User: The target is a GCN5-like N-acetyltransferase from Halodesulfurarchaeum.

Target sequence: MDIRDATTSDIESIRAVAEAAWRADYPDTLSADTIESGVAHWYGDPVVEMELSNPGTELLVALRDGEIVGFVHGHRAGETGTILRLHVDPAHREAGVETALFDAIEEAFTADGADTLRATVLEANDHVTELYRSRGFEQVDTERTTIDSNQYAEAVYERPA

Starting minibinder: GYTDEEQKQYARDSLERAKQLEEVRGGEEQKERARNAIKKLEELINAPIKSEKSFFRELARIIKSMHQ

Predicted complex (target, then binder):
Amino acid sequence: MDIRDATTSDIESIRAVAEAAWRADYPDTLSADTIESGVAHWYGDPVVEMELSNPGTELLVALRDGEIVGFVHGHRAGETGTILRLHVDPAHREAGVETALFDAIEEAFTADGADTLRATVLEANDHVTELYRSRGFEQVDTERTTIDSNQYAEAVYERPA
Amino acid sequence: GYTDEEQKQYARDSLERAKQLEEVRGGEEQKERARNAIKKLEELINAPIKSEKSFFRELARIIKSMHQ
């Protein structure tokens, strides 16, 4: 399993992983249309292209057998590295892909000088919530996020790097 | 630590990215979130910095809000 920086050629695979993960993680929370709209909004070609040109962006992909099976997206500003989204194709979750992606983005943030890690997750996502807690994160806030004009509670987690 | 000018430069870099995000997003609701982030970043840039910790925590909150 290899972890590397995303390129613009990865955008369609990133969208496919996000869609598969959301369908698995939010079957009673998000409709299929909401998932499609959100993925197109957050990971449309021009949005990802702009993000990859941003020096503060970390967008890492995990590969198995030449296929992208997961990604992590975050941003560092000064002392704080924020994990915005971490998604793994449901078919590959029992292979340590989440741990590898998390370790890689933590290393990227700390190599660039972050001393605080911040992570967000929709409260409905028990799987990713438990992942952050098992990594030593503690909830410090709840915020609202909007997907397709609907409001959702999003937990904010922090940990020293 | 960071100097005040270094801290504000991070906020100015984020402001530039929020403006680019407003331009490239396809939906008016998503453009409005970028505009709200632009306003908050301008306020953060123009205010006295109370502490490094509070500054970067607020900056991280704004950065997250513009990626919604």

Reply: All structures and mutation effects discussed here are computed predictions, not measurements.

User: True or false: K64N would boost the binder's affinity for the target.

Reply: False; predicted affinity goes down. Lys64, in the binder's third helix, lies against target Leu84 and Thr120 and forms a salt bridge with Glu154. Short, neutral asparagine probably cannot replace it, and the variant has no reliable docking position.

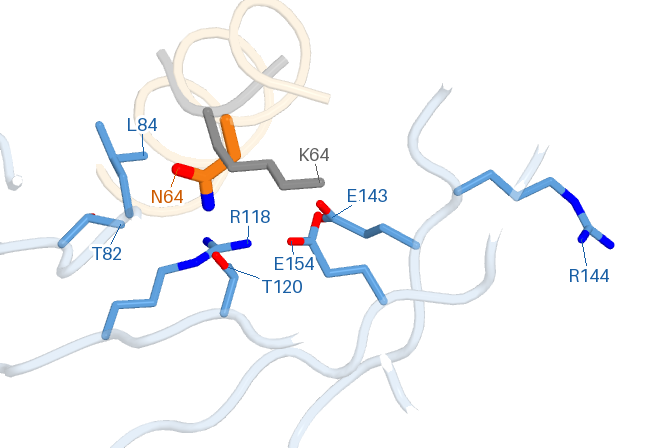
K64N overlaid on the earlier pose near target Leu84, Thr120 and Glu154, with the old side chain gray, the new orange and target residues blue. The close-ups each come from a single predicted structure, whose polar contacts are dashed; only those that persist from model to model count as bonds in the text.

User: Does R57Y undermine what the starting design does well?

Reply: No, it is predicted to build on it. This third-helix position trades a salt bridge with target Glu158 for packing against that residue and a hydrogen bond to Asp141. Tyrosine's ring and hydroxyl seem to suit these strands. The variant becomes the template, the best design so far and the base for further mutations.

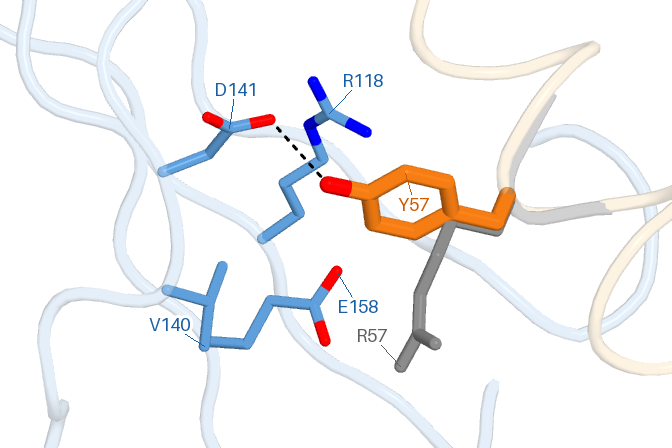
R57Y beside target Asp141 and Glu158.

User: Would swapping the template for the Q20F variant improve our hit?

Reply: No, a large predicted setback. Gln20, in the binder's first helix, rests on target Met50. Phenylalanine keeps that contact and adds Pro46, while binder Arg17 gains Glu51 and His75, so the contacts don't explain the drop.

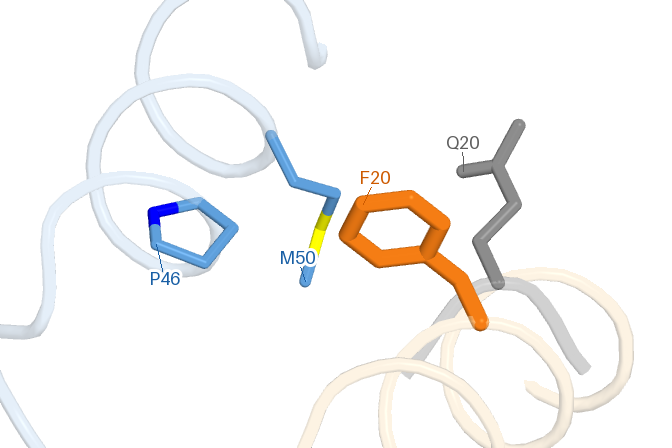
Q20F beside target Pro46 and Met50.

User: Suppose R25Y were introduced. What would happen to binding?

Reply: It is predicted to improve greatly. Arg25, in the loop after the first helix, only grazes target Val47. Tyrosine packs against both Val47 and Trp42, plausibly a better match for these nonpolar side chains, and binder Arg17 and Val24 gain contact with Met50. The template now carries Tyr25 and Tyr57.

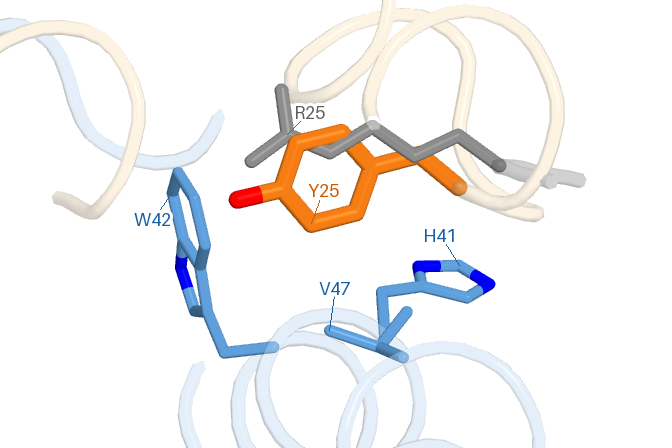
R25Y beside target Trp42 and Val47.

User: True or false: F56A with M66N would raise affinity.

Reply: False; predicted affinity falls sharply. In the third helix, Phe56 covers target Ala77, Gly78 and Glu79, while Met66 brushes Trp42. The variant has no dependable pose. Losing the ring may matter, but this round cannot separate the mutations.

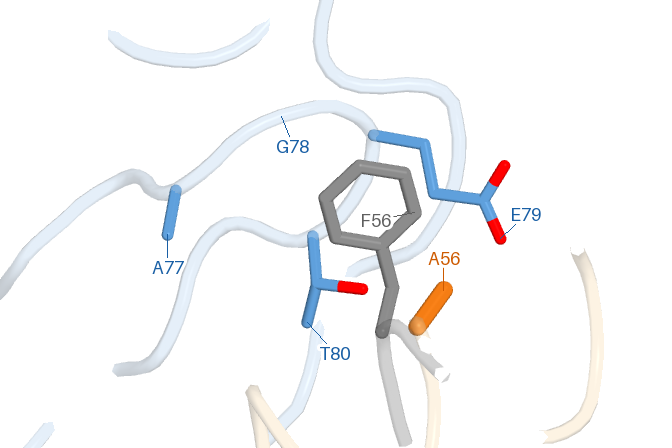
F56A overlaid on the earlier pose near target Ala77, Gly78 and Glu79.

User: Does F56L alone undermine the template?

Reply: Yes, severely, in the prediction. Leucine gives up target Ala77 and Gly78 and scarcely reaches Glu79. Being hydrophobic is apparently not enough: this turn may need a broad, flat ring.

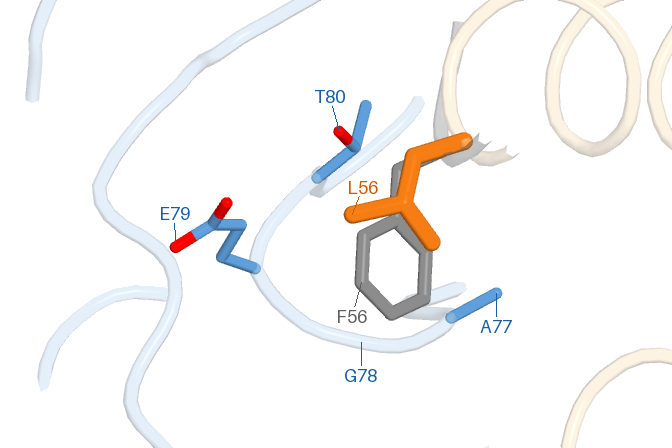
F56L beside target Ala77, Gly78 and Glu79.

User: Would the E29S variant be a step up?

Reply: No, a major predicted setback. Glu29, in the second helix, leans on target Ile147 and hydrogen-bonds to the backbone of Asp148. Serine, probably too short, makes no lasting contact, and binder Arg17 and Val24 lose Met50.

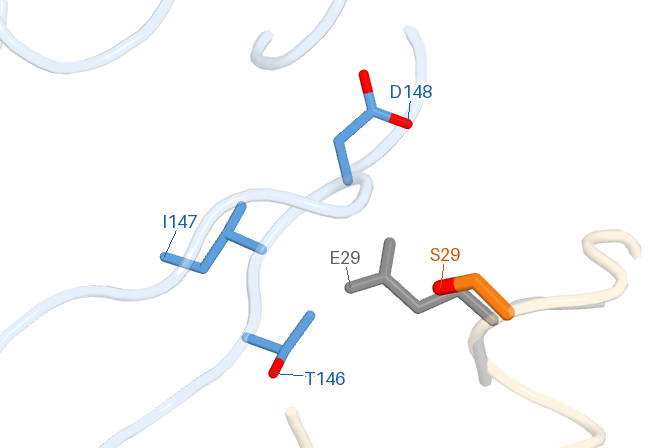
E29S beside target Ile147 and Asp148.

User: Suppose we introduced K64A and H67R together?

Reply: Predicted binding weakens greatly, with no reliable pose. Alanine removes the side chain that meets target Leu84, Thr120 and Glu154. Arginine replaces His67, in the binder's tail, which hydrogen-bonds to Glu51 and Arg85 and touches Leu84. Either mutation could be responsible.

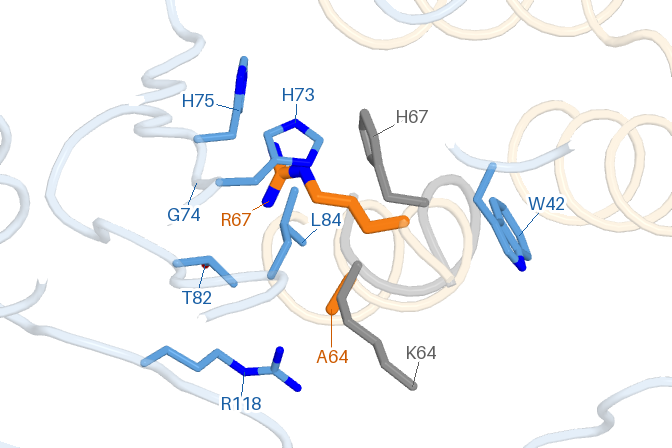
K64A and H67R overlaid on the earlier pose near target His75, Leu84 and Arg118.

User: True or false: Q30A with R61H would boost affinity.

Reply: False; computed affinity drops steeply. Second-helix Gln30 packs against target His41 and Trp42, and alanine loses both. Third-helix Arg61 forms salt bridges with Asp141 and Glu143, whereas histidine only hydrogen-bonds to Glu143. Binder Tyr25 also loses Trp42. Neither mutation can be singled out.

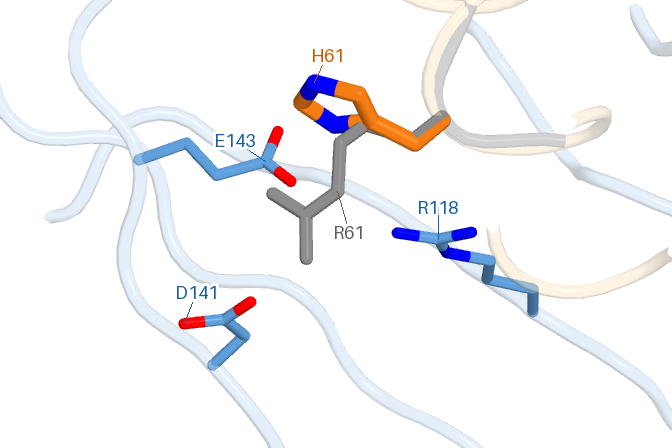
R61H beside target Arg118, Asp141 and Glu143.

User: Does Q20Y undermine the template?

Reply: Yes, predicted binding suffers badly. Tyrosine still meets target Met50, but binder Val24 loses that residue and Arg17 shifts toward His75. Together with Q20F, this suggests that a bulky ring here disturbs how the first helix sits.

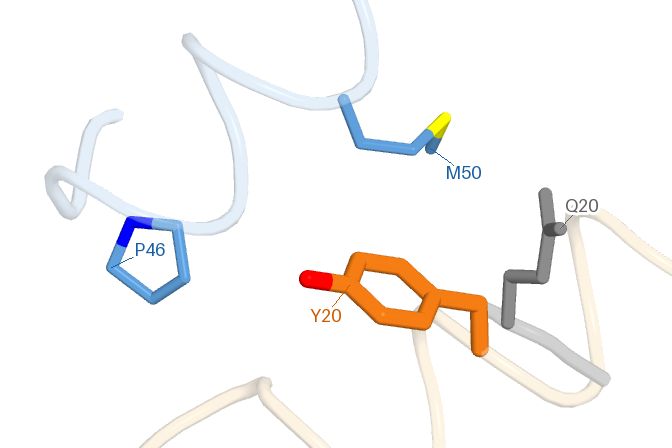
Q20Y beside target Pro46 and Met50.

User: Would switching to F56Y improve our hit?

Reply: No, a predicted setback, though milder than with leucine. The ring still covers target Ala77, Gly78 and Glu79, but binder Ala60 loses Thr80 and Arg17 loses its hydrogen bond to Met50. The added hydroxyl may nudge the binder out of place.

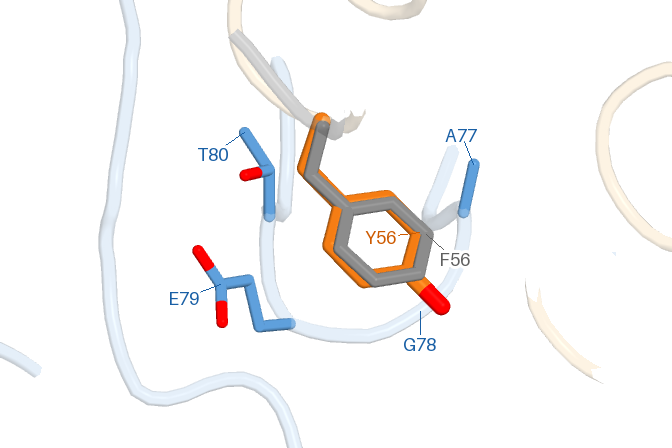
F56Y beside target residues Ala77 through Thr80.

User: What would happen with E52Y and Y57F?

Reply: Binding is expected to weaken greatly, and the binder docks differently. Third-helix Glu52 sits near the like-charged target Glu79, whereas Tyr52 just skims Ser149. Phe57, lacking the hydroxyl that bonds to Asp141, lands on His41, Pro46 and Val47. Which mutation drives the move is unclear.

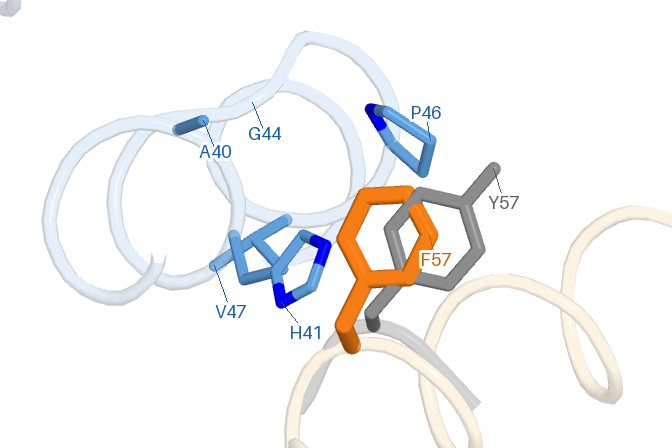
Y57F near target His41, Pro46 and Val47, with the old binder overlaid on the new pose.

User: True or false: Q30Y with K64G would increase affinity.

Reply: False; modelled affinity goes far down. Tyr30 retains glutamine's contacts with target His41 and Trp42, but Gly64 loses Thr120 and Glu154 and hardly reaches Leu84. Glycine can also destabilize a helix. That fits the K64N result, though Tyr30 may contribute.

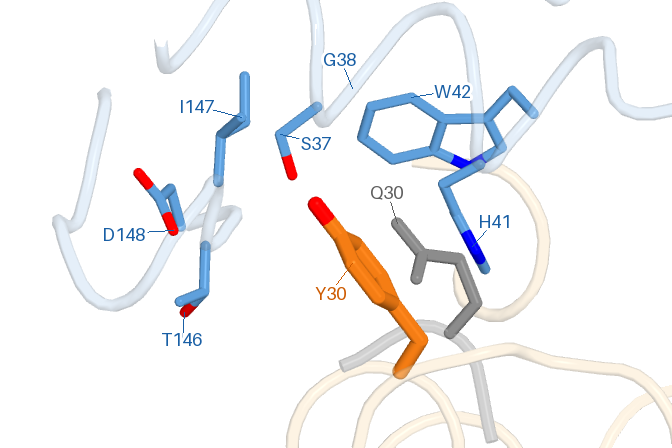
Q30Y beside target His41 and Trp42.

User: Does E52Q with Q68R undermine the template?

Reply: No, the pair is predicted to build on it. Gln52 replaces a likely repulsion from target Glu79 with a hydrogen bond. At the binder's tip, Gln68 hydrogen-bonds to Leu84 and Thr120; arginine instead lies against Trp22, Trp42 and Ile147 and hydrogen-bonds to Thr145 and the Thr146 backbone. Both mutations join the template and share the credit.

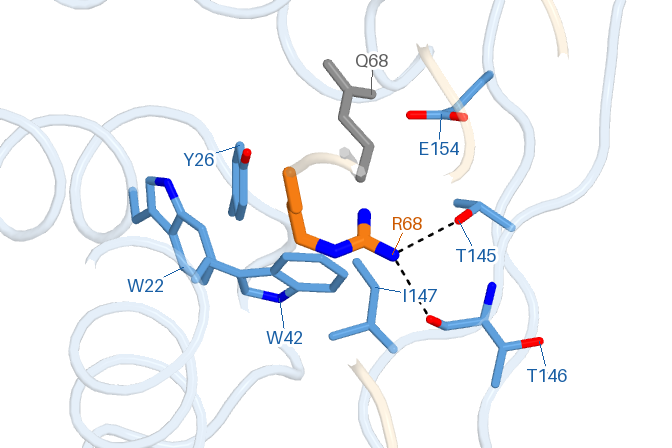
Q68R beside target Trp22, Trp42, Thr145, Thr146 and Ile147.

User: Would the R68P variant be an improvement?

Reply: No, the predicted change is lateral. Proline keeps only target Trp42 among arginine's partners and adds a backbone hydrogen bond to Arg85, while binder Glu29 picks up Trp42 and Ile147. Arginine's wider contacts thus look replaceable, but the template keeps it.

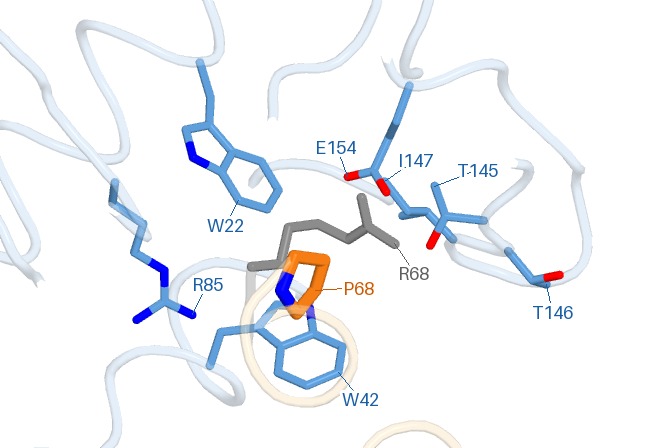
R68P beside target Trp22, Trp42 and Arg85.

User: Suppose I63Y were introduced?

Reply: Predicted binding becomes much weaker. Third-helix Ile63 packs against target His75. Tyrosine instead meets Met50 and hydrogen-bonds to Ser53 in a different pose, perhaps because it is too large for the original spot.

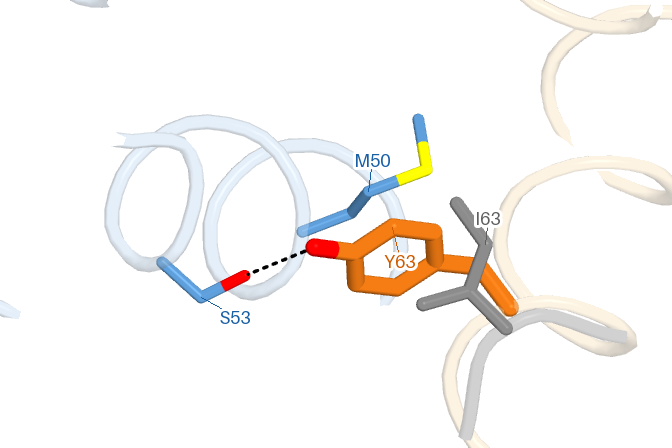
I63Y near target Met50 and Ser53, with the old binder overlaid on the new pose.

User: True or false: G26Y with E29K would boost affinity.

Reply: False; predicted affinity plunges, and no trustworthy pose emerges. Loop residue Gly26 only grazes target His41, and Glu29 now lightly touches Trp42 and Thr146 through Asp148. Such faint contacts explain little, though replacing glycine might strain the loop.

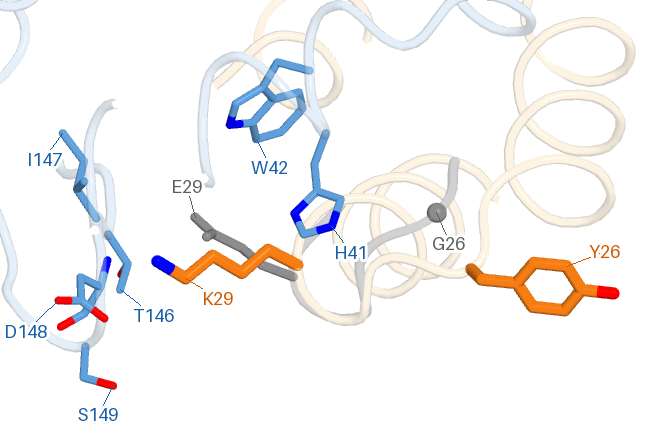
G26Y and E29K overlaid on the earlier pose near target His41, Trp42 and Asp148.

User: Does F56V undermine the template?

Reply: Yes, heavily, according to the prediction. Valine keeps target Glu79 but loses Ala77 and Gly78, and the hydrogen bonds from binder Tyr2 and Gln52 to this turn disappear. Like leucine, it seems unable to stand in for the ring.

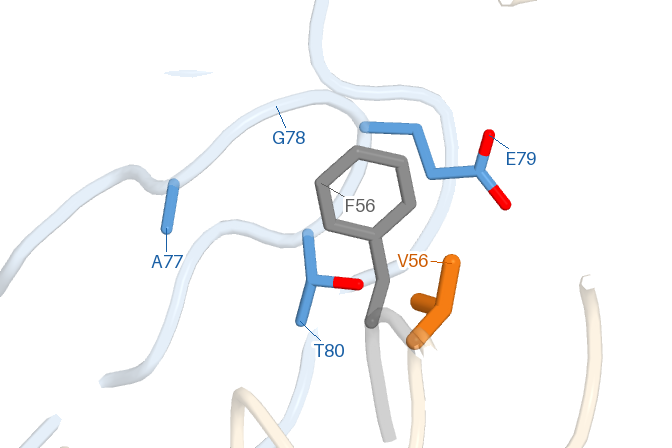
F56V beside target Ala77, Gly78 and Glu79.

User: Would swapping in R61K improve our hit?

Reply: No, it is a lateral move in the prediction. Lysine packs against target Glu143 just as arginine does, so either long, positive side chain seems adequate. The template keeps Arg61.

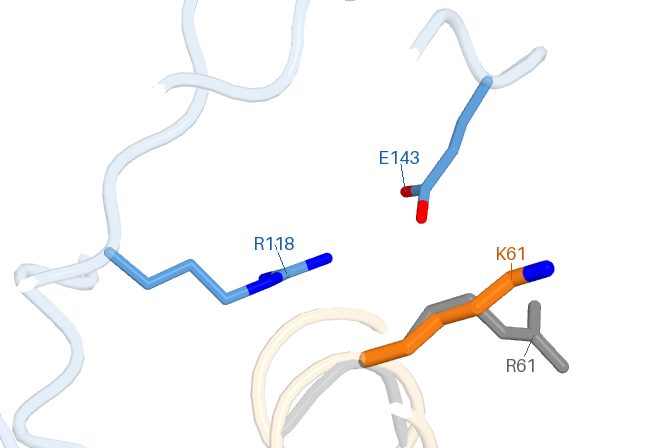
R61K beside target Arg118 and Glu143.

User: Which design comes out best, and what does this target want?

Reply: The best carries R25Y, E52Q, R57Y and Q68R, and is predicted to bind far better than the start, with a confidently modelled interface.

Best design: GYTDEEQKQYARDSLERAKQLEEVYGGEEQKERARNAIKKLEELINAPIKSQKSFFYELARIIKSMHR

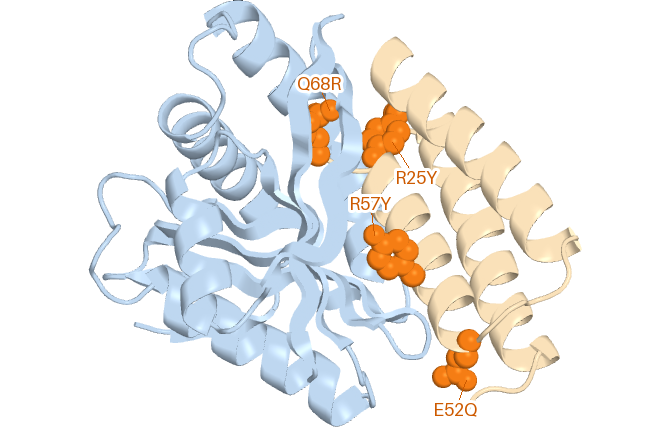
The final complex, with the target pale blue, the binder pale orange and the mutated side chains as orange spheres.

The predictions favor aromatic side chains at specific binder positions: Tyr25 against target Trp42 and Val47, Phe56 across Ala77 to Glu79, and Tyr57 at Asp141 and Glu158. They also favor keeping Gln20 on Met50, Ile63 on His75, and the long Lys64 on Leu84 and Thr120. Neutral Gln52 beside Glu79 is favored together with Arg68. There is some freedom at position 61, which accepts arginine or lysine, and at 68, which accepts arginine or proline.

They argue against aromatic rings at 20, tyrosine at 63, shortening Glu29 or Lys64, and replacing Phe56, especially with an aliphatic side chain.